# A nanobody against a DUF4314 protein, change by change

The target is a DUF4314 domain-containing protein from Schlesneria, or possibly one domain of it: MARKKASGGLEGKRIRVRDGVTSPEFADVSFGGWTGVVTEVTGKPPSLKLVIEWDGETLGKMPRDYVTRCESQQLFYQMACLNEADVELLG

The starting binder is a nanobody (VHH) of 125 residues: EVQLVESGGGLVQPGGSLRLSCAASGVTFSRNYMGWFRQAPGKGREFVATHAIISSGDRTNYADSVKGRFTISRDNAGNSVYLQMNSLRAEDTAVYYCLFAPIVDGDTRVRLAYWGQGTQVTVSS

The two are predicted to dock like this:
Amino acid sequence: MARKKASGGLEGKRIRVRDGVTSPEFADVSFGGWTGVVTEVTGKPPSLKLVIEWDGETLGKMPRDYVTRCESQQLFYQMACLNEADVELLG
Amino acid sequence: EVQLVESGGGLVQPGGSLRLSCAASGVTFSRNYMGWFRQAPGKGREFVATHAIISSGDRTNYADSVKGRFTISRDNAGNSVYLQMNSLRAEDTAVYYCLFAPIVDGDTRVRLAYWGQGTQVTVSS
């Protein structure tokens, strides 16, 4: 029976963050339009969470104050964890 | 409580090599990122390399400035990470910090990063 895997088959997929999505840690920081790769999927349907590693394009445009704020609070800025609904797959 | 101990820094001439080591203790997470960042005087902390143990296997990433010169690796137990640095340049001079970032199931709020105390690398004639 062909069914969606527990992870939804999302590991390794490229994504773009939907407009209006903000950092879970900093509500004033927009992630809209950021791109990356899903490296891990956790949780269960309908509440899947995606660990996203930002790509070089996103890291290159990432606001420096966001990076500094992450570092000051012991957060690893090169990845984030977002809900599945917050992203869209890229081709 | 996660603790990280870096070693292997030192003074080396341009073109030389160094191998950095970082041993992690207090870790209980099977899936995680480990890696290296560096900070040169007057600059912010800069990404160097990561090695991730994730459900789909191992994943490595390098900053463009070090690709082809630096190699990140892990020991078989996954508790230590290494950075082999070849063809060193003056611009590689920095304090190198070990990173450990666990992957925690079901948590979207925070990606915790544990840092070591740093080890100095100086590339100078």

Numbering runs sequentially along each chain and follows no antibody scheme. All structures and outcomes here are computed predictions, and none has been checked by experiment.

The site includes target strands bearing Thr39, Val51, Met79, Cys81 and the acidic Glu40 and Glu53, along with a loop from Gln74 to Gln78 that presents Phe76. The binder's first two complementarity-determining loops, CDR1 and CDR2, meet the acidic region. CDR3 reaches across the strands and runs beside the Phe76 loop, which framework residues also touch.

Each round is compared with the reference, meaning the best design so far, initially the starting binder.

## The acidic strands and the surroundings of Phe76

Round 1 makes the change R31E in CDR1. The modeling suggests that this greatly loosens binding relative to the reference. Binder Arg31 lies against target Glu40 and forms a salt bridge with it, whereas the variant cannot be placed reliably on the target. The likely reason is that glutamate turns an attraction between opposite charges into a repulsion.

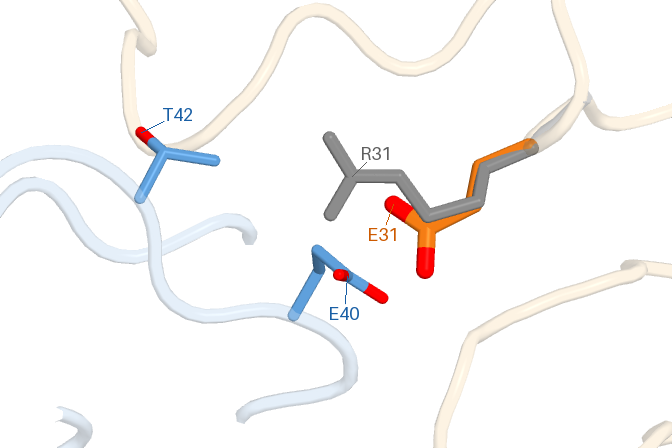
R31E near target Glu40 and Thr42, with the variant laid onto the earlier pose, the old side chain in gray, the new one in orange and target residues in blue. Throughout, dashed lines are the polar contacts of just the one model drawn; some don't hold up in repeat predictions, and the text doesn't count them.

With R111P in round 2, the predicted affinity stays about where it was. Binder Arg111, in CDR3, rests against target Met79 and Cys81 and shares a backbone hydrogen bond with Phe76. Proline keeps that bond and the Met79 contact, though Cys81 and some packing elsewhere drop away. The long, charged side chain therefore seems dispensable in this setting. The reference keeps arginine.

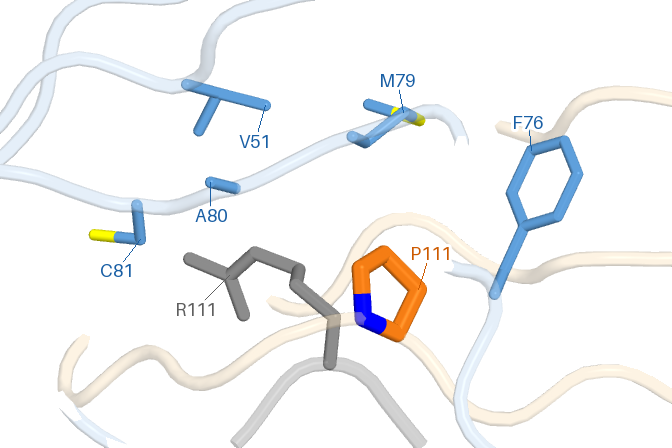
R111P with target Val51, Phe76, Met79, Ala80 and Cys81.

In round 3, the T50G change compromises predicted affinity. Binder Thr50 only grazes target Phe76, and glycine makes no lasting contact. The clearer losses are elsewhere: binder Tyr33 gives up its hydrogen bond to target Thr39, while target Glu53 loses packing from binder Arg59 and a hydrogen bond from binder Asn61. Thr50 may help hold these neighbors in place.

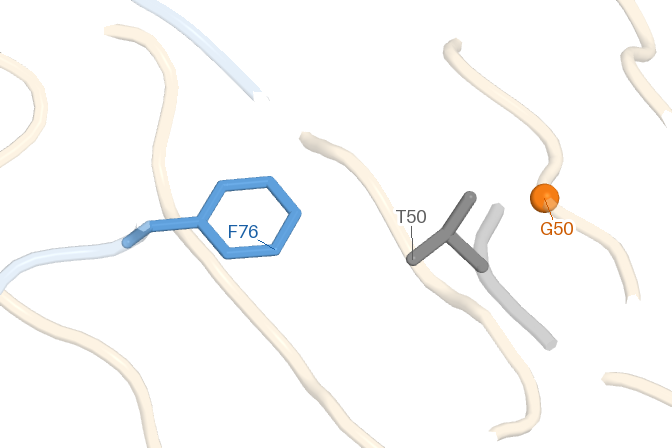
T50G beside target Phe76.

Round 4 puts A101P, I103L, D105G and R111G into CDR3, giving what is predicted to be a poorer binder than the reference. The pose shifts. Binder Pro101 still meets target Phe76, but Leu103 leaves target Glu40 for Val51, Phe76, Met79 and Ala80. Binder Gly105 trades target Thr42 and Gly43 for hydrogen bonds to Glu25 and Lys49, and binder Gly111 keeps none of the arginine's contacts. The new contacts apparently do not repay the losses, though no single change can be blamed.

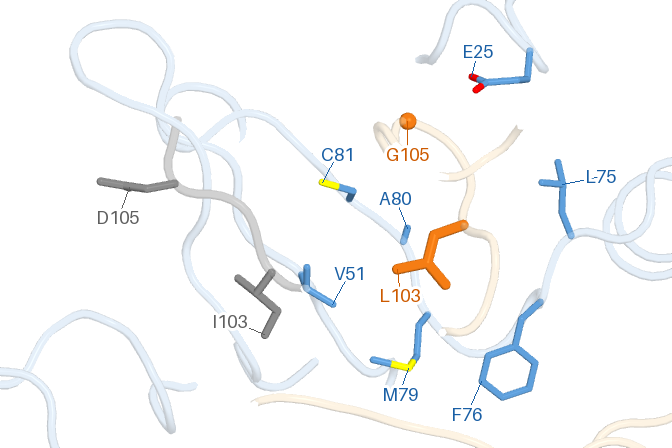
I103L and D105G, with the old binder laid onto the new pose, among target residues including Glu25, Val51, Phe76 and Met79.

In round 5 the binder is altered by Y33R. Its modeled grip on the target is loosened severely. Binder Tyr33 hydrogen-bonds to target Thr39 and Glu53 while its ring lies against Phe76 and Met79. With arginine, no dependable complex emerges. A positive charge might look attractive near a glutamate, but arginine probably cannot replace a ring that fits a hydrophobic surface and positions a polar tip.

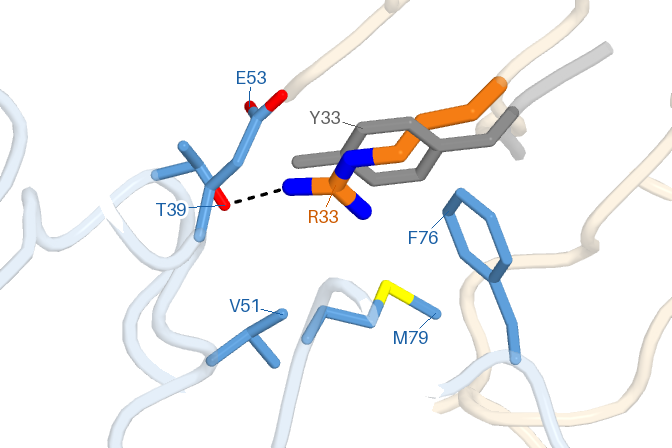
Y33R with target Thr39, Val51, Glu53, Phe76 and Met79.

## CDR3 near Met79 and CDR2 near Thr39

When introduced in round 6, T108G improves predicted binding. Binder Thr108 touches target Lys49 and Cys81, and glycine gives up both, but its neighbors resettle. Binder Val110 swaps a hydrogen bond with target Glu25 for contact with Cys81, and binder Arg111 gains a salt bridge to target Glu25 and contact with Leu75. Meanwhile, binder Tyr33 loses its bond to target Thr39, and binder Asp105 its packing against target Thr42. Glycine allows backbone angles that threonine disfavors, which may let the loop sit better. T108G is carried forward in the new reference.

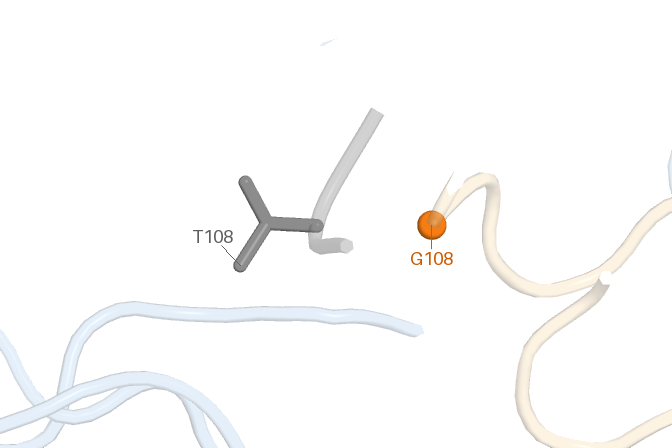
T108G, with the old binder laid onto the new pose and no target residue near enough to draw.

Round 7 combines T50I, S56I, I103T and A113G. The modeling suggests that together they loosen binding greatly. In the reference, binder Thr50 and Ser56 have little or no contact with the target. Binder Ile103, however, covers target Glu40, Val51 and Met79, and binder Ala113 bonds to the backbone of target Gln74 and touches Phe76. Disturbing these is a plausible cause, but the variant yields no trustworthy arrangement to inspect.

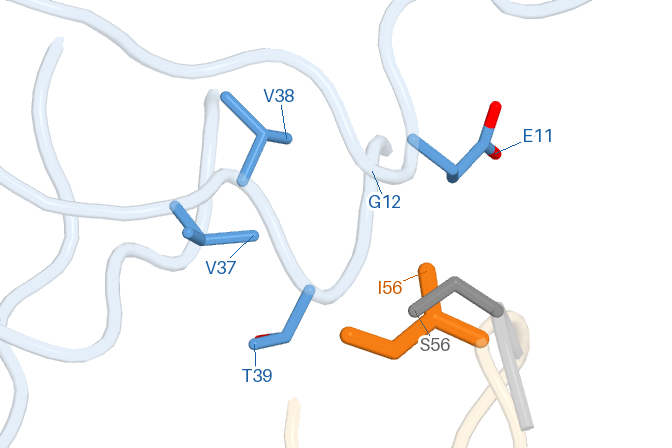
S56I near target Glu11, Gly12, Val37, Val38 and Thr39.

With R31K, Y33K, I103N and R111L in round 8, the predicted affinity falls steeply. Again the binder finds no convincing placement. Lysine preserves the charge facing target Glu40, but the other changes remove the ring of binder Tyr33, the hydrophobic surface of Ile103 and the salt bridge from Arg111 to target Glu25. Each of these binder residues had touched target Met79, so the damage may be cumulative.

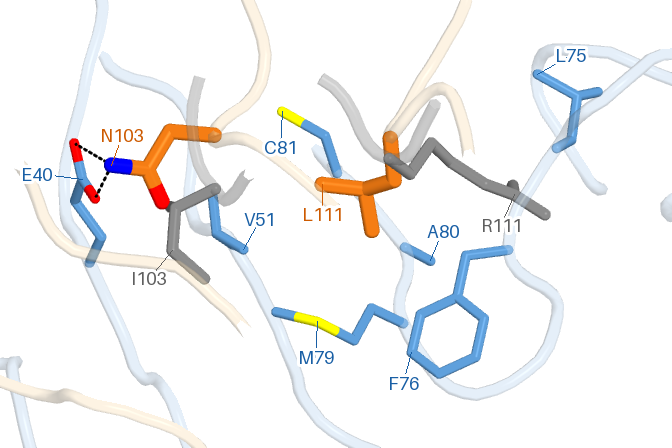
R111L and I103N among target residues including Glu40, Val51, Phe76 and Met79.

In round 9, the set I54T, S56V, R109F and R111A boosts predicted affinity. Where binder Ser56 had no lasting contact, Val56 nestles against target Glu11, Gly12 and Thr39. Binder Thr54 keeps the contact with Thr39, and binder Ser55 gains a hydrogen bond to that residue's backbone. Binder Phe109 brushes target Cys81, whereas the arginine had no steady partner. Binder Ala111 sheds the salt bridge and other contacts but retains target Met79 and the backbone bond to Phe76. The added CDR2 packing is a plausible contributor, although this round cannot divide the credit. All four changes enter the reference.

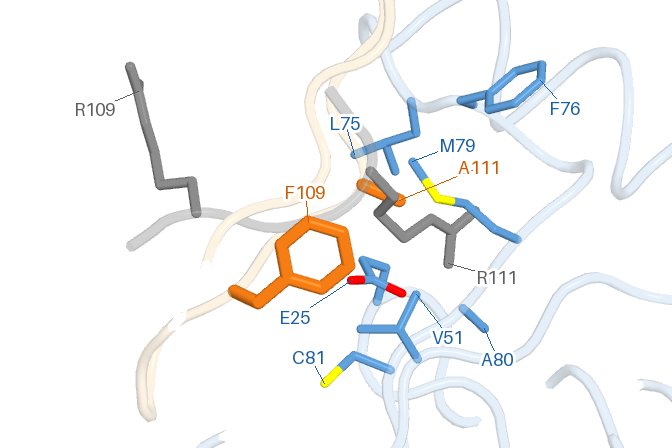
R111A and R109F among target residues including Glu25, Val51, Phe76, Met79 and Cys81.

Round 10 puts V56T in the binder, and the prediction is a far poorer binder than the reference. Threonine keeps contact with target Glu11 but loses Gly12 and Thr39. Valine and threonine have nearly the same shape, with a hydroxyl replacing a methyl. This isolated change therefore suggests that the spot favors a nonpolar surface, perhaps because a hydroxyl must shed water without gaining a partner.

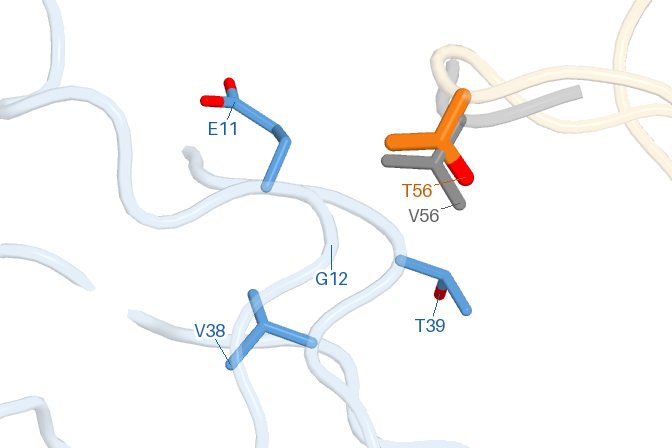
V56T with target Glu11, Gly12, Val38 and Thr39.

In round 11 the binder is altered by Y33Q, I103V, D107H and A111V. Its computed grip is loosened. Binder Gln33 still touches target Phe76 and Met79 but loses Glu53, and binder Val103 exchanges target Met79 for Val51. Binder His107 loses the aspartate's faint contact with target Lys49, which binder Phe109 now meets. Binder Val111 adds target Ala80, while binder Val56 slips off target Thr39. The missing hydrogen bond to target Glu53 is one candidate cause among several.

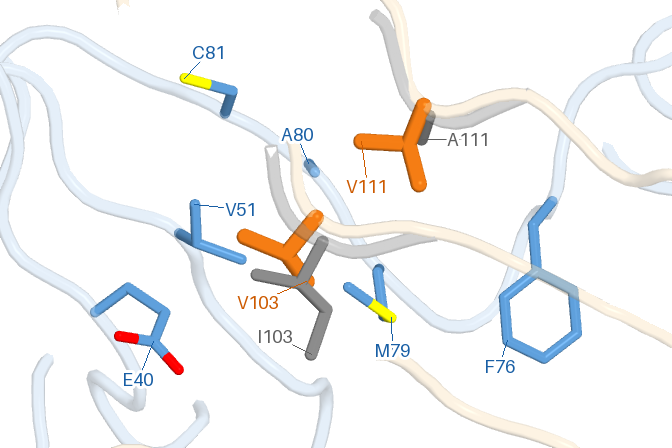
A111V and I103V with target Glu40, Val51, Phe76, Met79, Ala80 and Cys81.

## The end of CDR3 along Gln74, Leu75 and Phe76

Introduced in round 12, A113G badly impairs predicted binding. Binder Ala113 pairs its backbone with that of target Gln74 and sits against Leu75 and Phe76. Glycine holds none of these contacts, and binder Ile103 and Ala111 also leave target Met79, although binder Phe109 picks up target Glu25. The alanine methyl probably both fills space and steadies the backbone. This change may also have contributed to the outcome of round 7.

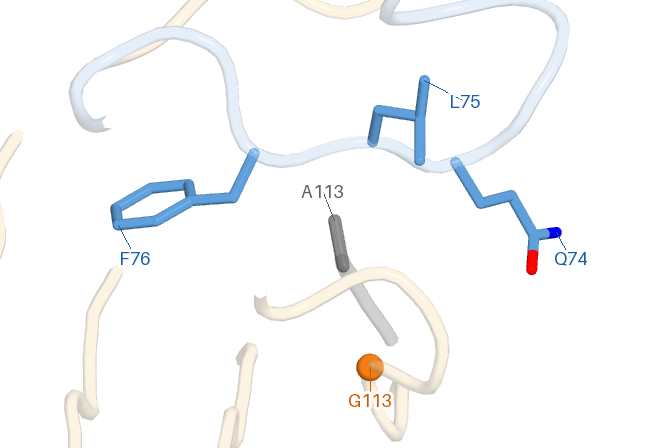
A113G beside target Gln74, Leu75 and Phe76.

Round 13 makes the change A113Q. The modeled complex suggests that it loosens binding greatly. Glutamine keeps the backbone pairing with target Gln74 and lies against Gln74, Leu75 and Phe76, losing only an additional hydrogen bond to Gln74. The contacts hardly explain so large a drop, though the longer side chain may fit only with strain.

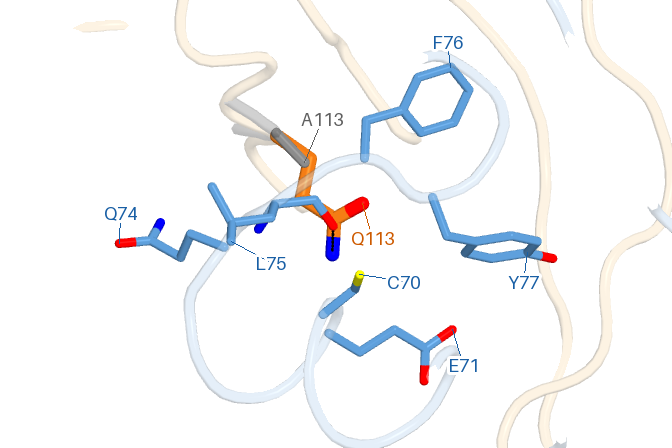
A113Q with target Cys70, Glu71, Gln74, Leu75, Phe76 and Tyr77.

With A111P in round 14, the predicted affinity rises. Proline, like alanine, touches target Met79 and forms the backbone bond with Phe76, which it can accept through its carbonyl. Binder Ser55 loses its bond to the backbone of target Thr39, so contacts do not explain the gain. The ring may instead hold the loop near its bound shape. In round 2 proline only broke even, but there it displaced an arginine in a different loop sequence. A111P joins the reference.

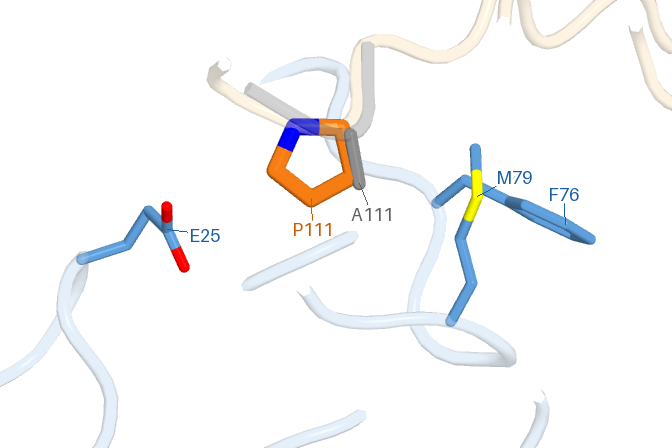
A111P with target Glu25, Phe76 and Met79.

In round 15, the combination of V56L, L99S, V110N and P111R severely compromises predicted affinity. Binder Leu56 still covers target Glu11 and Thr39 and adds Gly12. Binder Ser99, however, scarcely reaches target Phe76, where leucine had rested. Binder Asn110 loses the valine's light contacts, and binder Ile103 leaves target Met79. Binder Arg111 regains its salt bridge to target Glu25 and its hydrogen bond to Tyr66, yet these apparently cannot offset the loss of hydrophobic packing and loop stiffness.

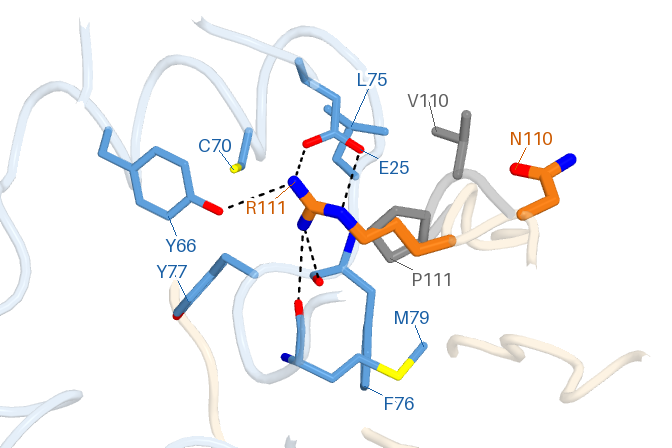
P111R and V110N among target residues including Glu25, Tyr66, Leu75, Phe76 and Met79.

Round 16 brings A101R, D105S, F109L and A113L, and the result is expected to bind far more weakly than the reference. In the reference, binder Phe109 now lies across target Val51, Met79 and Cys81, and leucine holds none of them. Binder Leu113 touches target Gln74 but loses the backbone pairing, along with Leu75 and Phe76. Binder Arg101 adds target Met79, and position 105 remains peripheral. The bonds from binder Tyr33 to target Glu53 and from binder Pro111 to target Phe76 also vanish, suggesting a widespread disturbance.

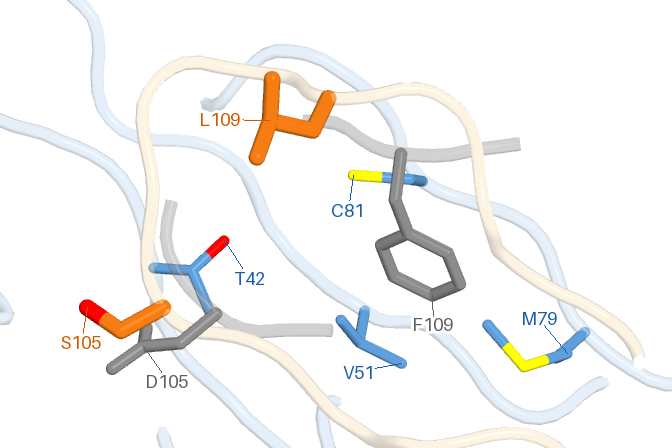
F109L and D105S with target Thr42, Val51, Met79 and Cys81.

In round 17 the binder is altered by V56T, D107E, F109P and P111F. Its predicted grip becomes much looser. Binder Pro109 only skims target Glu25 and Cys81, and binder Phe111 loses target Met79 and the backbone bond to Phe76. Binder Glu107 drops contacts that were already faint. Binder Thr56 keeps target Glu11 and Thr39 here, although the same change was costly alone, so both CDR2 and CDR3 may share the blame.

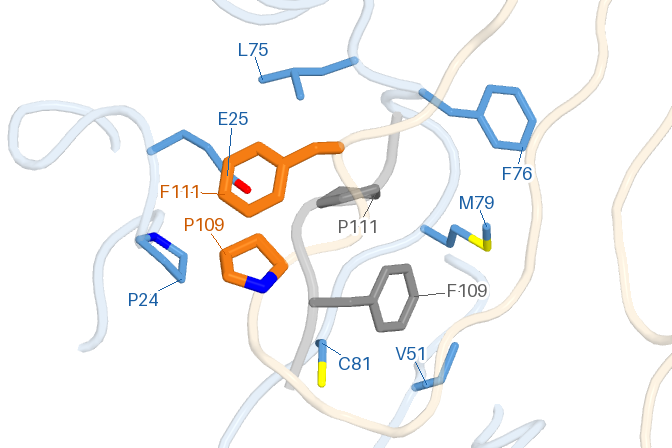
P111F and F109P among target residues including Glu25, Val51, Phe76, Met79 and Cys81.

When introduced together in round 18, T54I, A101V, F109P and L112R strongly impair modeled binding. Binder Ile54 and Val101 keep their respective partners, target Thr39 and Phe76, and binder Arg112 settles against target Gln74. Binder Pro109 abandons the patch that phenylalanine covered, and binder Tyr33, Val56 and Arg59 lose some packing. The missing aromatic ring is again a suspect, but it has not been removed in isolation.

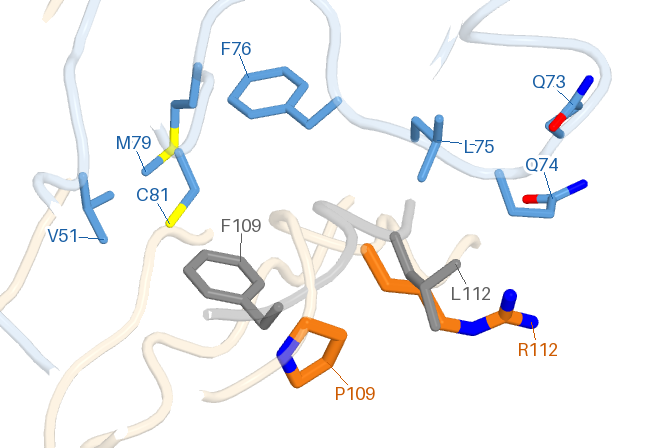
F109P and L112R among target residues including Val51, Gln74, Phe76, Met79 and Cys81.

Round 19 makes the change L112I. The modeled complex suggests that it loosens binding greatly. Binder Leu112 only brushes the target loop, and isoleucine makes firmer contact with Gln74. Farther away, binder Phe37 loses target Phe76, binder Phe109 loses target Val51, and binder Ser55 loses a hydrogen bond to target Glu40, while new hydrogen bonds form to target Thr39, Thr42 and Glu25. Isoleucine branches closer to the backbone than leucine and may shift how the whole loop sits. The reference stands.

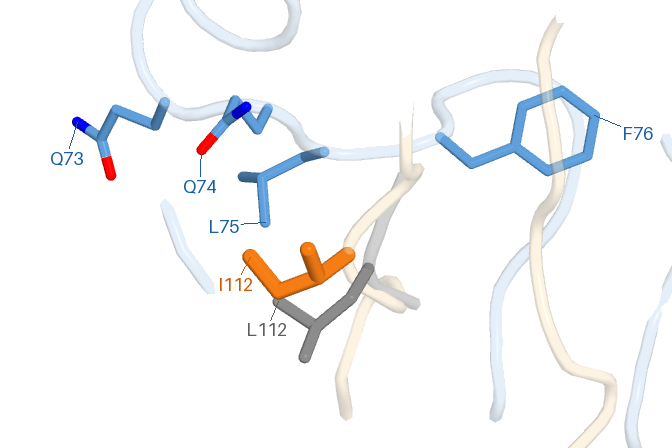
L112I beside target Gln73, Gln74, Leu75 and Phe76.

## The interface as a whole

The best design is the reference from round 14. It carries I54T, S56V, T108G, R109F and R111P, and is predicted to bind far better than the start, with a confidently modeled interface.

Its sequence is: EVQLVESGGGLVQPGGSLRLSCAASGVTFSRNYMGWFRQAPGKGREFVATHAITSVGDRTNYADSVKGRFTISRDNAGNSVYLQMNSLRAEDTAVYYCLFAPIVDGDGFVPLAYWGQGTQVTVSS

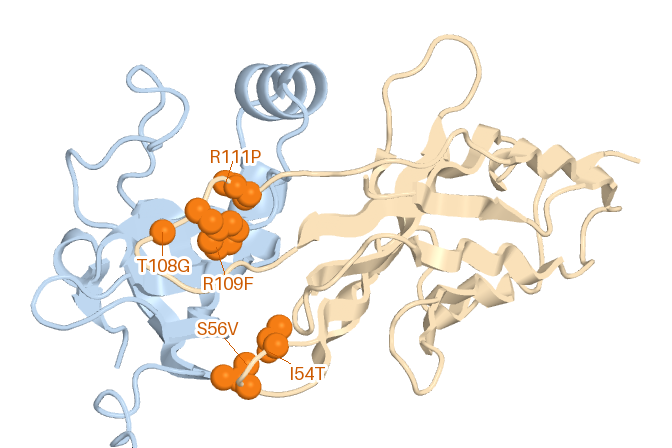
The whole final complex, with the target in pale blue, the binder in pale orange and side chains that differ from the start as orange spheres.

The predictions favor a hydrophobic center with polar partners around it. Target Phe76 is surrounded by binder Tyr33, Phe37, Leu99, Ala101 and Ala113, while binder Ile103 and Phe109 cover the patch around target Val51 and Met79. On the acidic side, the models favor a positive side chain at binder position 31 for target Glu40, and a tyrosine at 33 that reaches target Glu53 alongside binder Arg59 and Asn61. Beside target Thr39, they prefer nonpolar valine at binder position 56.

In CDR3, backbone shape appears to matter as much as contact. The predictions favor glycine at 108, proline over alanine at 111, leucine at 112 and alanine at 113, with the binder backbone bonded to target Gln74 and Phe76. Support for leucine at 99, isoleucine at 103 and an aromatic ring at 109 is less direct, since these positions changed only in groups.

The predictions argue against a negative charge at binder position 31, loss of the ring at 33, glycine at 50, a polar substitute at 56, isoleucine at 112, and either shrinking or enlarging the alanine at 113.